Side-chain choices for a minibinder against HPr

This site on the phosphocarrier protein HPr from Anaerococcus poses a problem of mixed chemistry. Exposed methionine, leucine and isoleucine side chains lie among arginines, serines and a histidine, mostly on helices, so a binder has to cover a greasy surface while accommodating the charged and polar groups around it. All structures and outcomes here were computed, and none was tested by experiment.

The target sequence: MYEQKVTLTNEIGLHARPASIFIRAAVKFPCDITVEKNGRSYNAKSIMSVLSMSASNGDELIIRASGDSEEEAVKSLVEVIENKINNQ

The starting minibinder, 77 residues long: HLSPEEAEARLRELFERYDRLVPRFYRLLRRLQWYERNAPDSGVGQRIIARLERQMRRIARQMSAILRAITAIEAQQ

The two are predicted to dock like this:
């Protein structure tokens, strides 16, 4: 199991198109991936789960992965948030 | 397969469809949250929550299919 924290700093958070970017990156990895917000865990590969999480500007998220490529998966998703989502 | 111009047109159409589904999903989510806060233990409230969840899952399935199509087009480029 591997995990890393990341903060959302884009205006709309993990909604709409930013959510699509995140989910599409997550599904490329075979491991189980969750996002934790305020102590509650959400499936990173599920659009229903990610949109229902309602993660907003300023929220701190914990990206966790367990299984094959877990470290690569977490690092990749943190990079997606920091480099593709937060600059929106 | 698709030329770059055709791929751009198709991606634009897919993103527009995705964008139209987003407010519908969030409207249902806001209603679901209202019932969770205001009628969590009533039988009527629980039935409404279940219906809203089913509607949200249907929209989420449509959105997921759109994202798969987008990914397939981008992989060809």
């Amino acid at each position: 199991m591997y995990e890393q924290k990341v903060t959302l700093t884009n205006e709309i958070g993990l909604h709409a198109r930013p959510a699509s970017i995140f989910i599409r990156a997550a599904v490329k990895f075979p491991c189980d991936i969750t996002v934790e917000k305020n102590g509650r865990s959400y499936n990173a590969k599920s659009i229903m789960s990610v949109l229902s999480m309602s993660a907003s500007n300023g929220d701190e998220l914990i990206i966790r992965a367990s299984g094959d490529s877990e470290e690569e998966a977490v690092k990749s998703l943190v990079e997606v948030i920091e480099n593709k989502i937060n600059n929106q | 397969h698709l030329s770059p111009e055709e791929a751009e047109a198709r991606l634009r159409e897919l993103f527009e469809r995705y964008d139209r589904l987003v407010p519908r999903f969030y409207r249902l989510l806001r209603r679901l949250q209202w019932y969770e806060r205001n009628a969590p233990d009533s039988g009527v409230g629980q039935r409404i929550i279940a219906r809203l969840e089913r509607q949200m899952r249907r929209i989420a399935r449509q959105m997921s299919a759109i994202l798969r199509a987008i990914t397939a087009i981008e992989a060809q480029q």

In the starting model, the binder's first helix placed F15, Y18, D19 and V22 against the target's A16, R17 and S20, while F25 and Y26 reached the target's M48, L51 and H15. From the second helix, M56, R57, A60 and M63 covered the target's I47, M48 and L51, and L67 and E74 met the target's R24. Each design was made from the best one so far, the incumbent, and compared with it.

F15->W, in the first helix, was expected to enhance affinity. Phenylalanine had rested against the target's R17, and tryptophan kept that contact while extending to the target's S20. The binder's Y18 also gained contact with R17. The broader ring probably offered the arginine a better surface to lie along, and this design became the incumbent.

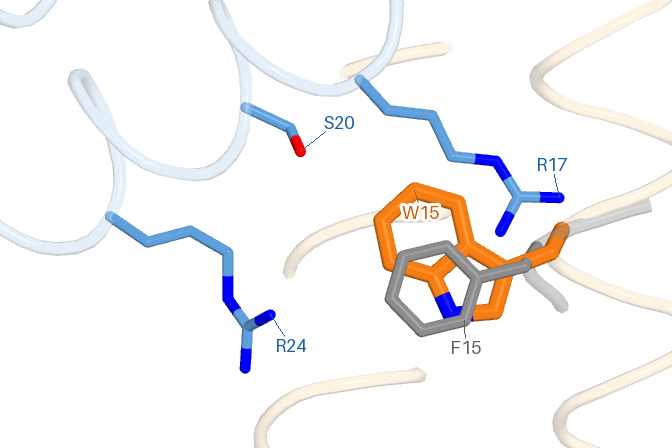
F15->W beside the target's R17, S20 and R24, with the old side chain in gray, the new one in orange and target residues in blue. In every panel, a dashed line is a polar contact in that particular model; the discussion ignores those that don't recur across predictions.

With D19->H, the modelled interaction got much weaker. Aspartate had formed a salt bridge with the target's R17, whereas histidine only grazed it, and the binder's Y18 lost its contact with that arginine. A mostly neutral ring was presumably a poor substitute for a negative charge, and D19 stayed.

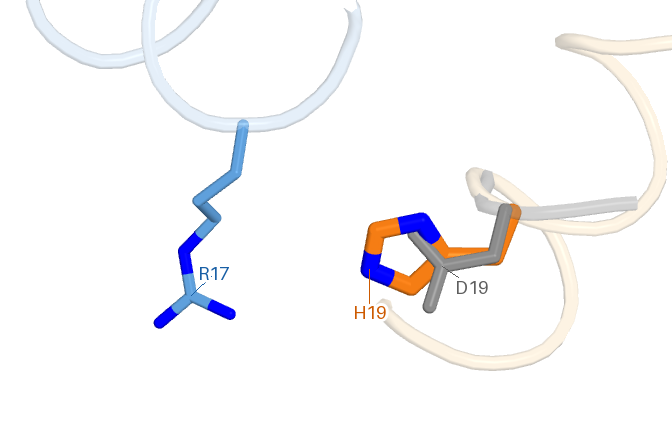
D19->H with the target's R17.

W15->Q was predicted to be very damaging. Glutamine still lay against the target's R17, but the contact with the target's S20 disappeared, as did the one between the binder's Y18 and R17. Merely reaching the arginine was apparently not enough, perhaps because a flexible amide lacks the broad, flat face of an indole.

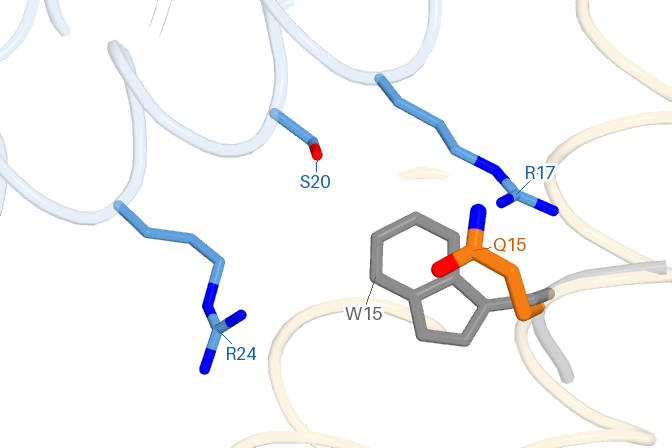
W15->Q with the target's R17, S20 and R24.

The design carrying F25->H was inferior by the score. Histidine preserved the ring's contacts with the target's M48 and L51 and added a hydrogen bond to the target's S52. That bond may not have repaid the cost of taking a polar ring out of water and setting it against hydrophobic side chains.

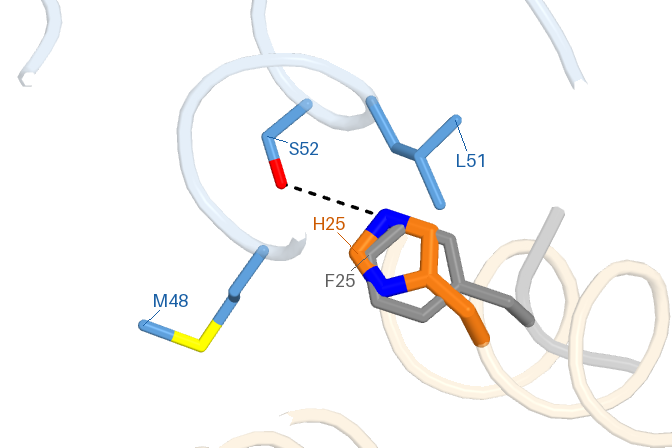
F25->H with the target's M48, L51 and S52.

P23->A was predicted to be tolerated, leaving the design about level with the incumbent. Neither residue made a lasting contact with the target from this spot in the first helix, although the binder's L29 lost its contact with the target's S52. Alanine generally suits a helix better than proline, but no benefit showed here, and the edit was not carried forward.

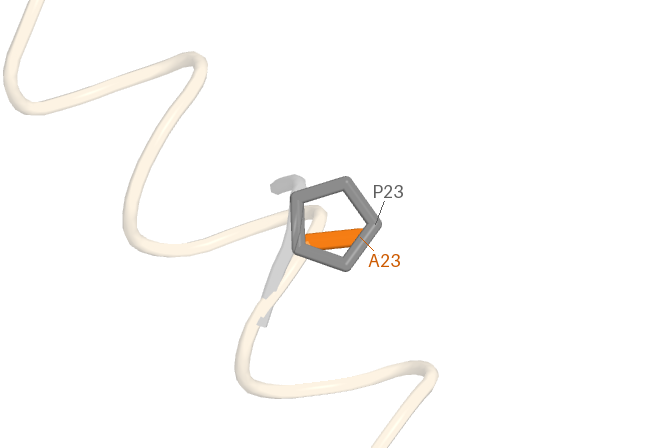
P23->A, with no target residue near enough to be drawn.

F25->I was expected to reduce affinity sharply. Where phenylalanine had covered the target's M48 and L51, isoleucine only brushed L51. The binder's Y18 also came away from the target's I47, and its M63 from L51. Since histidine had cost less, the reach and flat shape of a ring seemed to matter here beyond hydrophobicity alone.

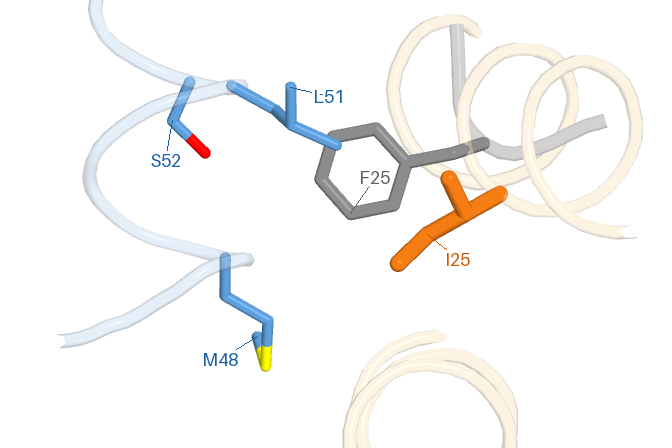
F25->I with the target's M48, L51 and S52.

In the second helix, M56->E made the modelled interaction far weaker. Both side chains touched the target's M48, but glutamate brought a charge to a nonpolar neighbour, which probably carried a desolvation penalty. The contact between the binder's Y18 and the target's I47 was also lost.

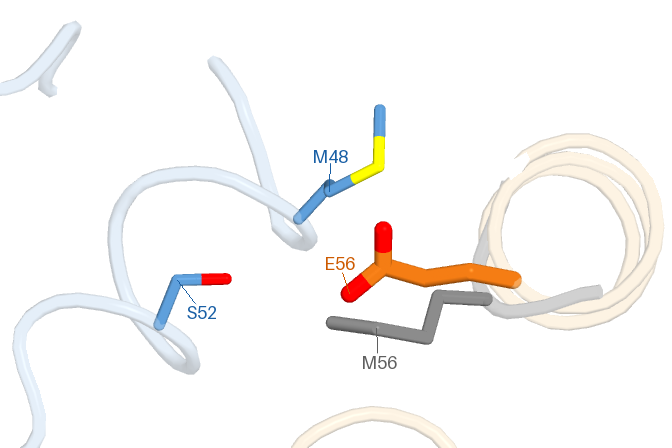
M56->E with the target's M48 and S52.

Together, Y18->W and M56->A were predicted to be damaging. Tyrosine had hydrogen-bonded to the backbone of the target's A16 while nestling among A16, R17 and I47. Tryptophan touched A16, S20 and I47 but made no such bond. Alanine at position 56 still met the target's M48, and the binder's L67 gained contact with I47. Either the missing hydrogen bond or the smaller side chain at 56 could have been responsible.

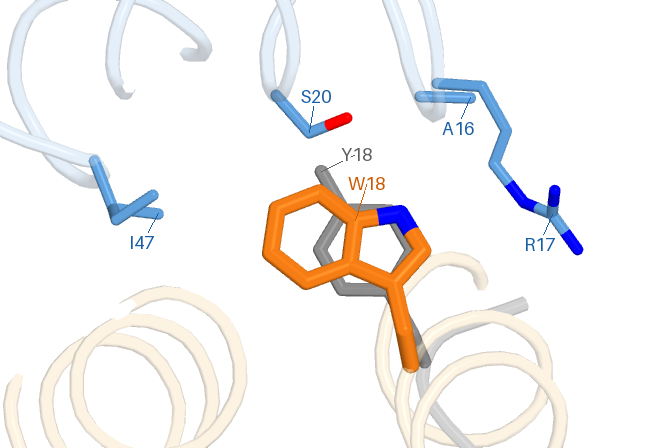
Y18->W with the target's A16, R17, S20 and I47.

A60->F was far inferior by the score. Alanine had sat directly against the target's M48, and with phenylalanine the binder could not be placed reliably on the target. There were therefore no new contacts to interpret, though a plausible inference is that the ring had too little room.

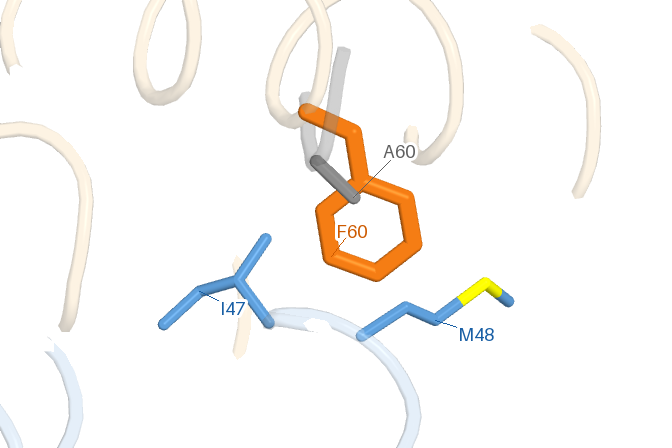
A60->F with the target's I47 and M48.

A large reduction in affinity was expected from W15->A. Tryptophan's contacts with the target's R17 and S20 shrank to a glancing touch on R17. The binder's Y18 lost contact with the target's R17 and I47, although its L67 picked up I47. As with glutamine, removing the large ring appeared to unsettle the neighbouring tyrosine too.

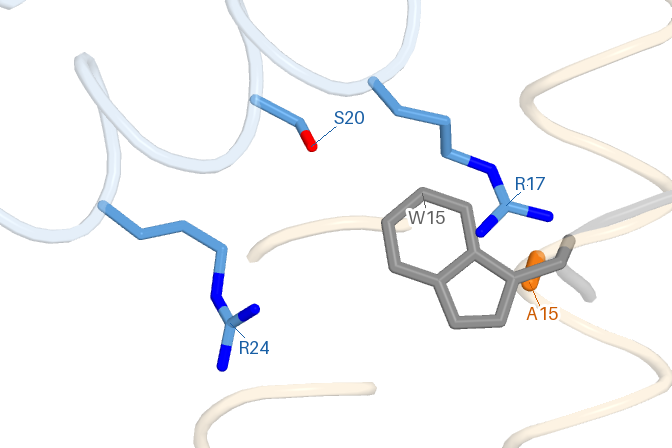
W15->A with the target's R17, S20 and R24.

When W15->F was combined with Y26->F, the modelled interaction got much weaker. The return to phenylalanine at 15 gave up the target's S20 and the contact between the binder's Y18 and the target's R17. At 26, the ring stayed against the target's H15 and L51 but had no hydroxyl to bond with H15. Phenylalanine had already ranked below tryptophan at 15, so the cost of losing that hydroxyl remained unclear.

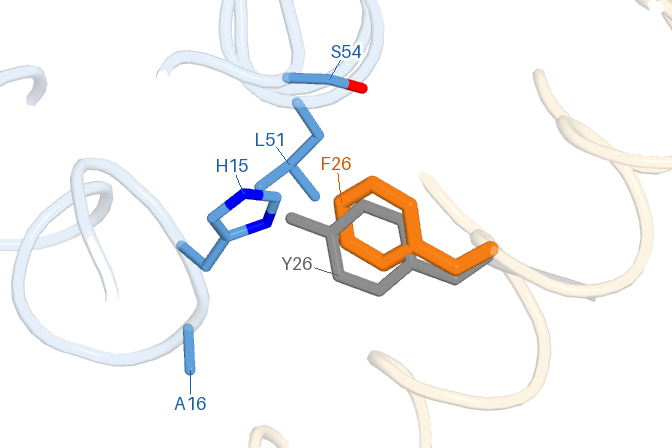
Y26->F with the target's H15, A16, L51 and S54.

The pair L29->D and E74->L was predicted to be severely damaging. In the incumbent, L29 leaned on the target's S52, and E74 formed a salt bridge with the target's R24. The variant gave no trustworthy bound arrangement. Introducing a charge at one end of the interface and removing a charge pair at the other could each have hurt, but their effects could not be separated.

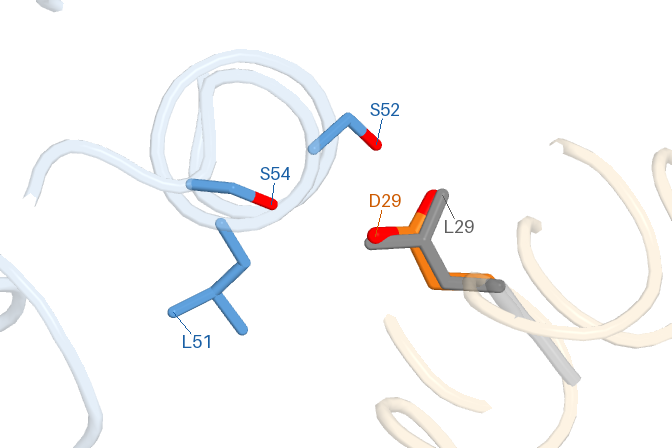
L29->D, with the variant laid onto the earlier design's pose, beside the target's L51, S52 and S54.

D19->Y was expected to reduce affinity greatly. Tyrosine lay against the target's R17 in place of the salt bridge, and the binder's Y18 again lost its contact with that arginine. Taken with the histidine result, this suggested that position 19 needed its negative charge, even though a ring served well against the same arginine from position 15.

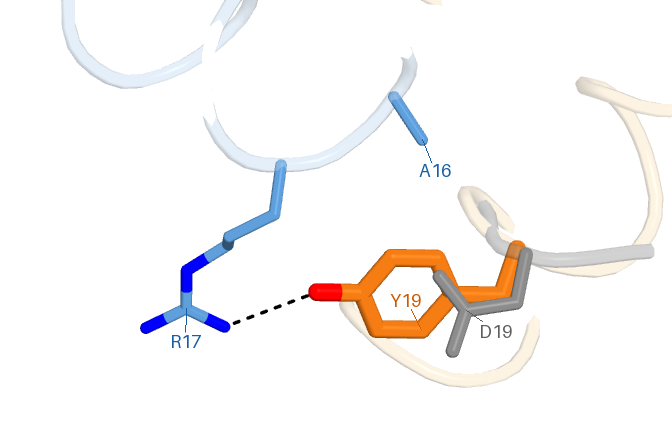
D19->Y with the target's A16 and R17.

A design with both W15->Q and T71->E came out far inferior by the score. Glutamine again kept the target's R17 and lost S20. Threonine had hydrogen-bonded to the target's R24, while glutamate, despite its complementary charge, only skimmed the target's R24 and V27. The binder's Y18 lost its bond to the A16 backbone and its contacts with R17 and I47, though the binder's L67 gained I47. Because W15->Q was already very costly alone, little could be concluded about T71->E.

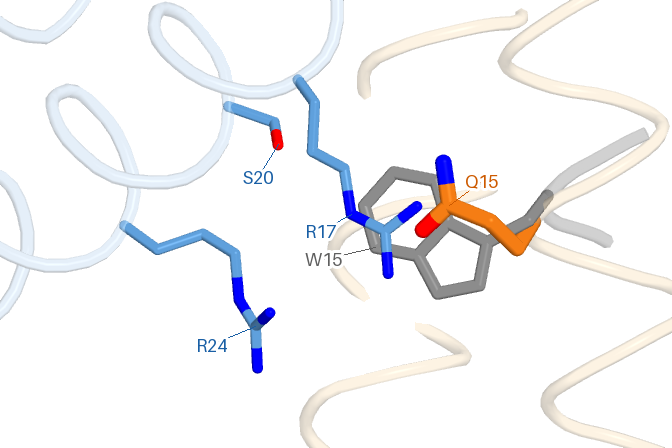
W15->Q beside the target's R17, S20 and R24.

Q33->N weakened the modelled interaction. Glutamine, late in the first helix, had just reached the target's S52 and S54, and the shorter asparagine made no consistent contact. Length may have mattered, although such faint contacts explain the loss only in part.

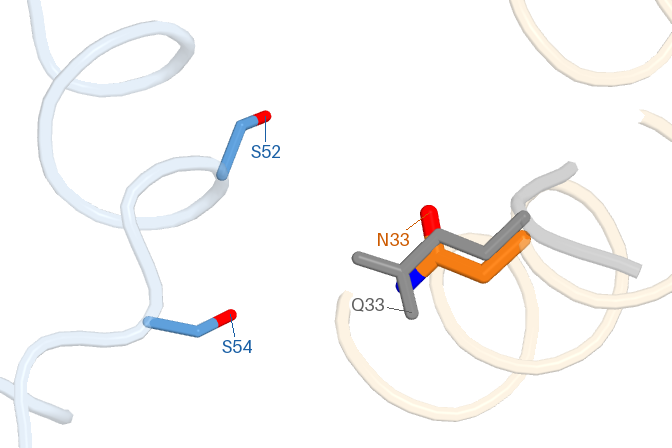
Q33->N with the target's S52 and S54.

Y18->M was predicted to be highly damaging. Tyrosine's hydrogen bond to the target's A16 backbone and its contacts with A16, R17 and I47 gave way to a marginal touch on I47. Hydrogen bonds from the binder's Y26 to the target's H15 and from its T71 to the target's R24 also vanished. Losses so widely spread suggested that Y18 helped seat the whole binder.

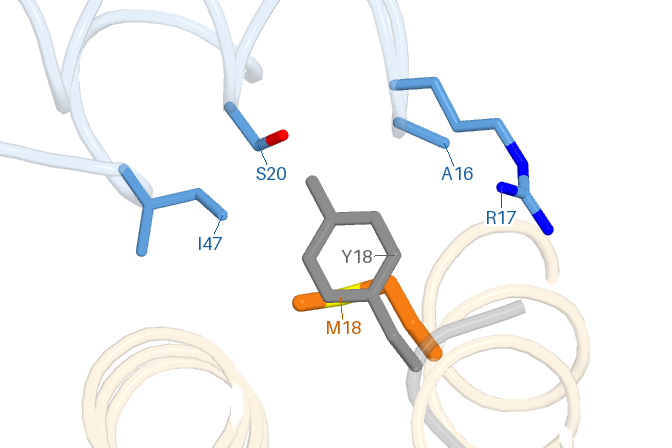
Y18->M with the target's A16, R17, S20 and I47.

Q33->R and I70->L, made together, were predicted to be advantageous. Arginine turned glutamine's faint contacts into hydrogen bonds with the target's S54 and the backbone of its S52. Leucine at 70, like isoleucine before it, hardly met the target's R24. The contacts made the long hydrogen-bond donor at 33 the likelier cause, but neither edit was tried alone. Both were carried into the new incumbent.

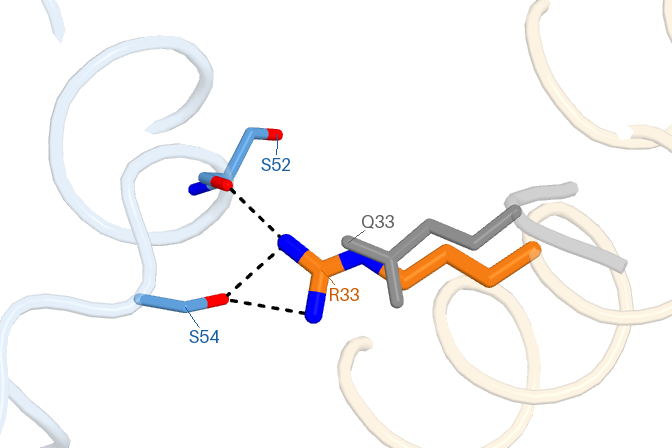
Q33->R with the target's S52 and S54.

With V22->A, the modelled interaction got stronger. Valine had pressed against the target's A16, whereas alanine made only slight contact, and the binder's Y26 lost its hydrogen bond to the target's H15. These losses do not explain the gain, though a smaller side chain may have let the helix settle differently. This design became the incumbent.

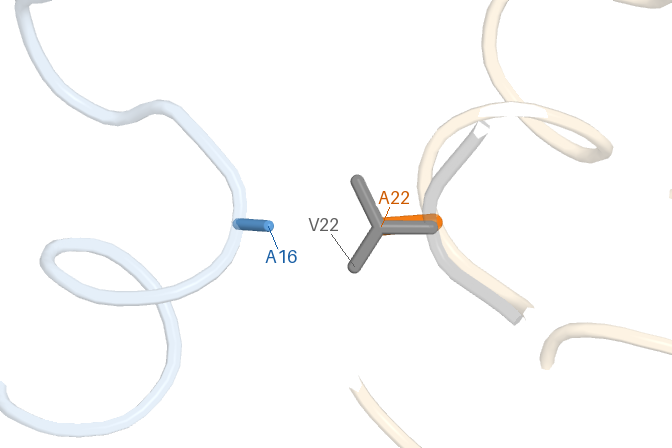
V22->A with the target's A16.

The best design overall carried F15->W, V22->A, Q33->R and I70->L. It was far superior to the start by the score, and its interface was predicted with confidence. In that model, the binder's Y18 and Y26 both hydrogen-bonded to the target's A16 backbone. The binder's R33 kept its bond to the target's S52 backbone, though the one to S54 was no longer seen.

Its sequence: HLSPEEAEARLRELWERYDRLAPRFYRLLRRLRWYERNAPDSGVGQRIIARLERQMRRIARQMSAILRALTAIEAQQ

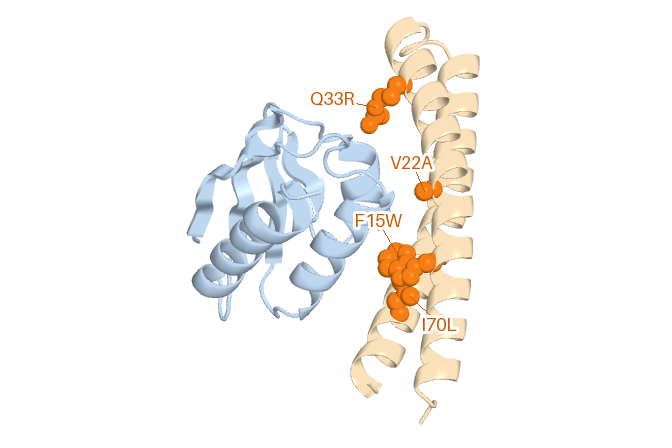
The whole final complex, with the target in pale blue, the binder in pale orange and side chains that differ from the start as orange spheres.

Around the target's A16, R17 and S20, the predictions favored a binder with a broad tryptophan ring at 15, a tyrosine at 18 able to bond to the backbone, and a negatively charged aspartate at 19. Alanine was preferred to valine at 22. Over the target's I47, M48 and L51, they favored phenylalanine at 25, nonpolar methionine at 56 and a small residue at 60, with the binder's Y26, R57 and M63 completing the cover.

At the edges, where the evidence came mostly from paired edits, the favored design offered L29 and a long donor, R33, to the target's S52, and T71 and E74 to the target's R24. The predictions argued against shrinking the ring at 15, replacing the tyrosine at 18, trading the salt bridge at 19 for a ring, putting a polar or branched aliphatic residue at 25, and crowding the target's M48 with a negative charge at 56 or bulk at 60.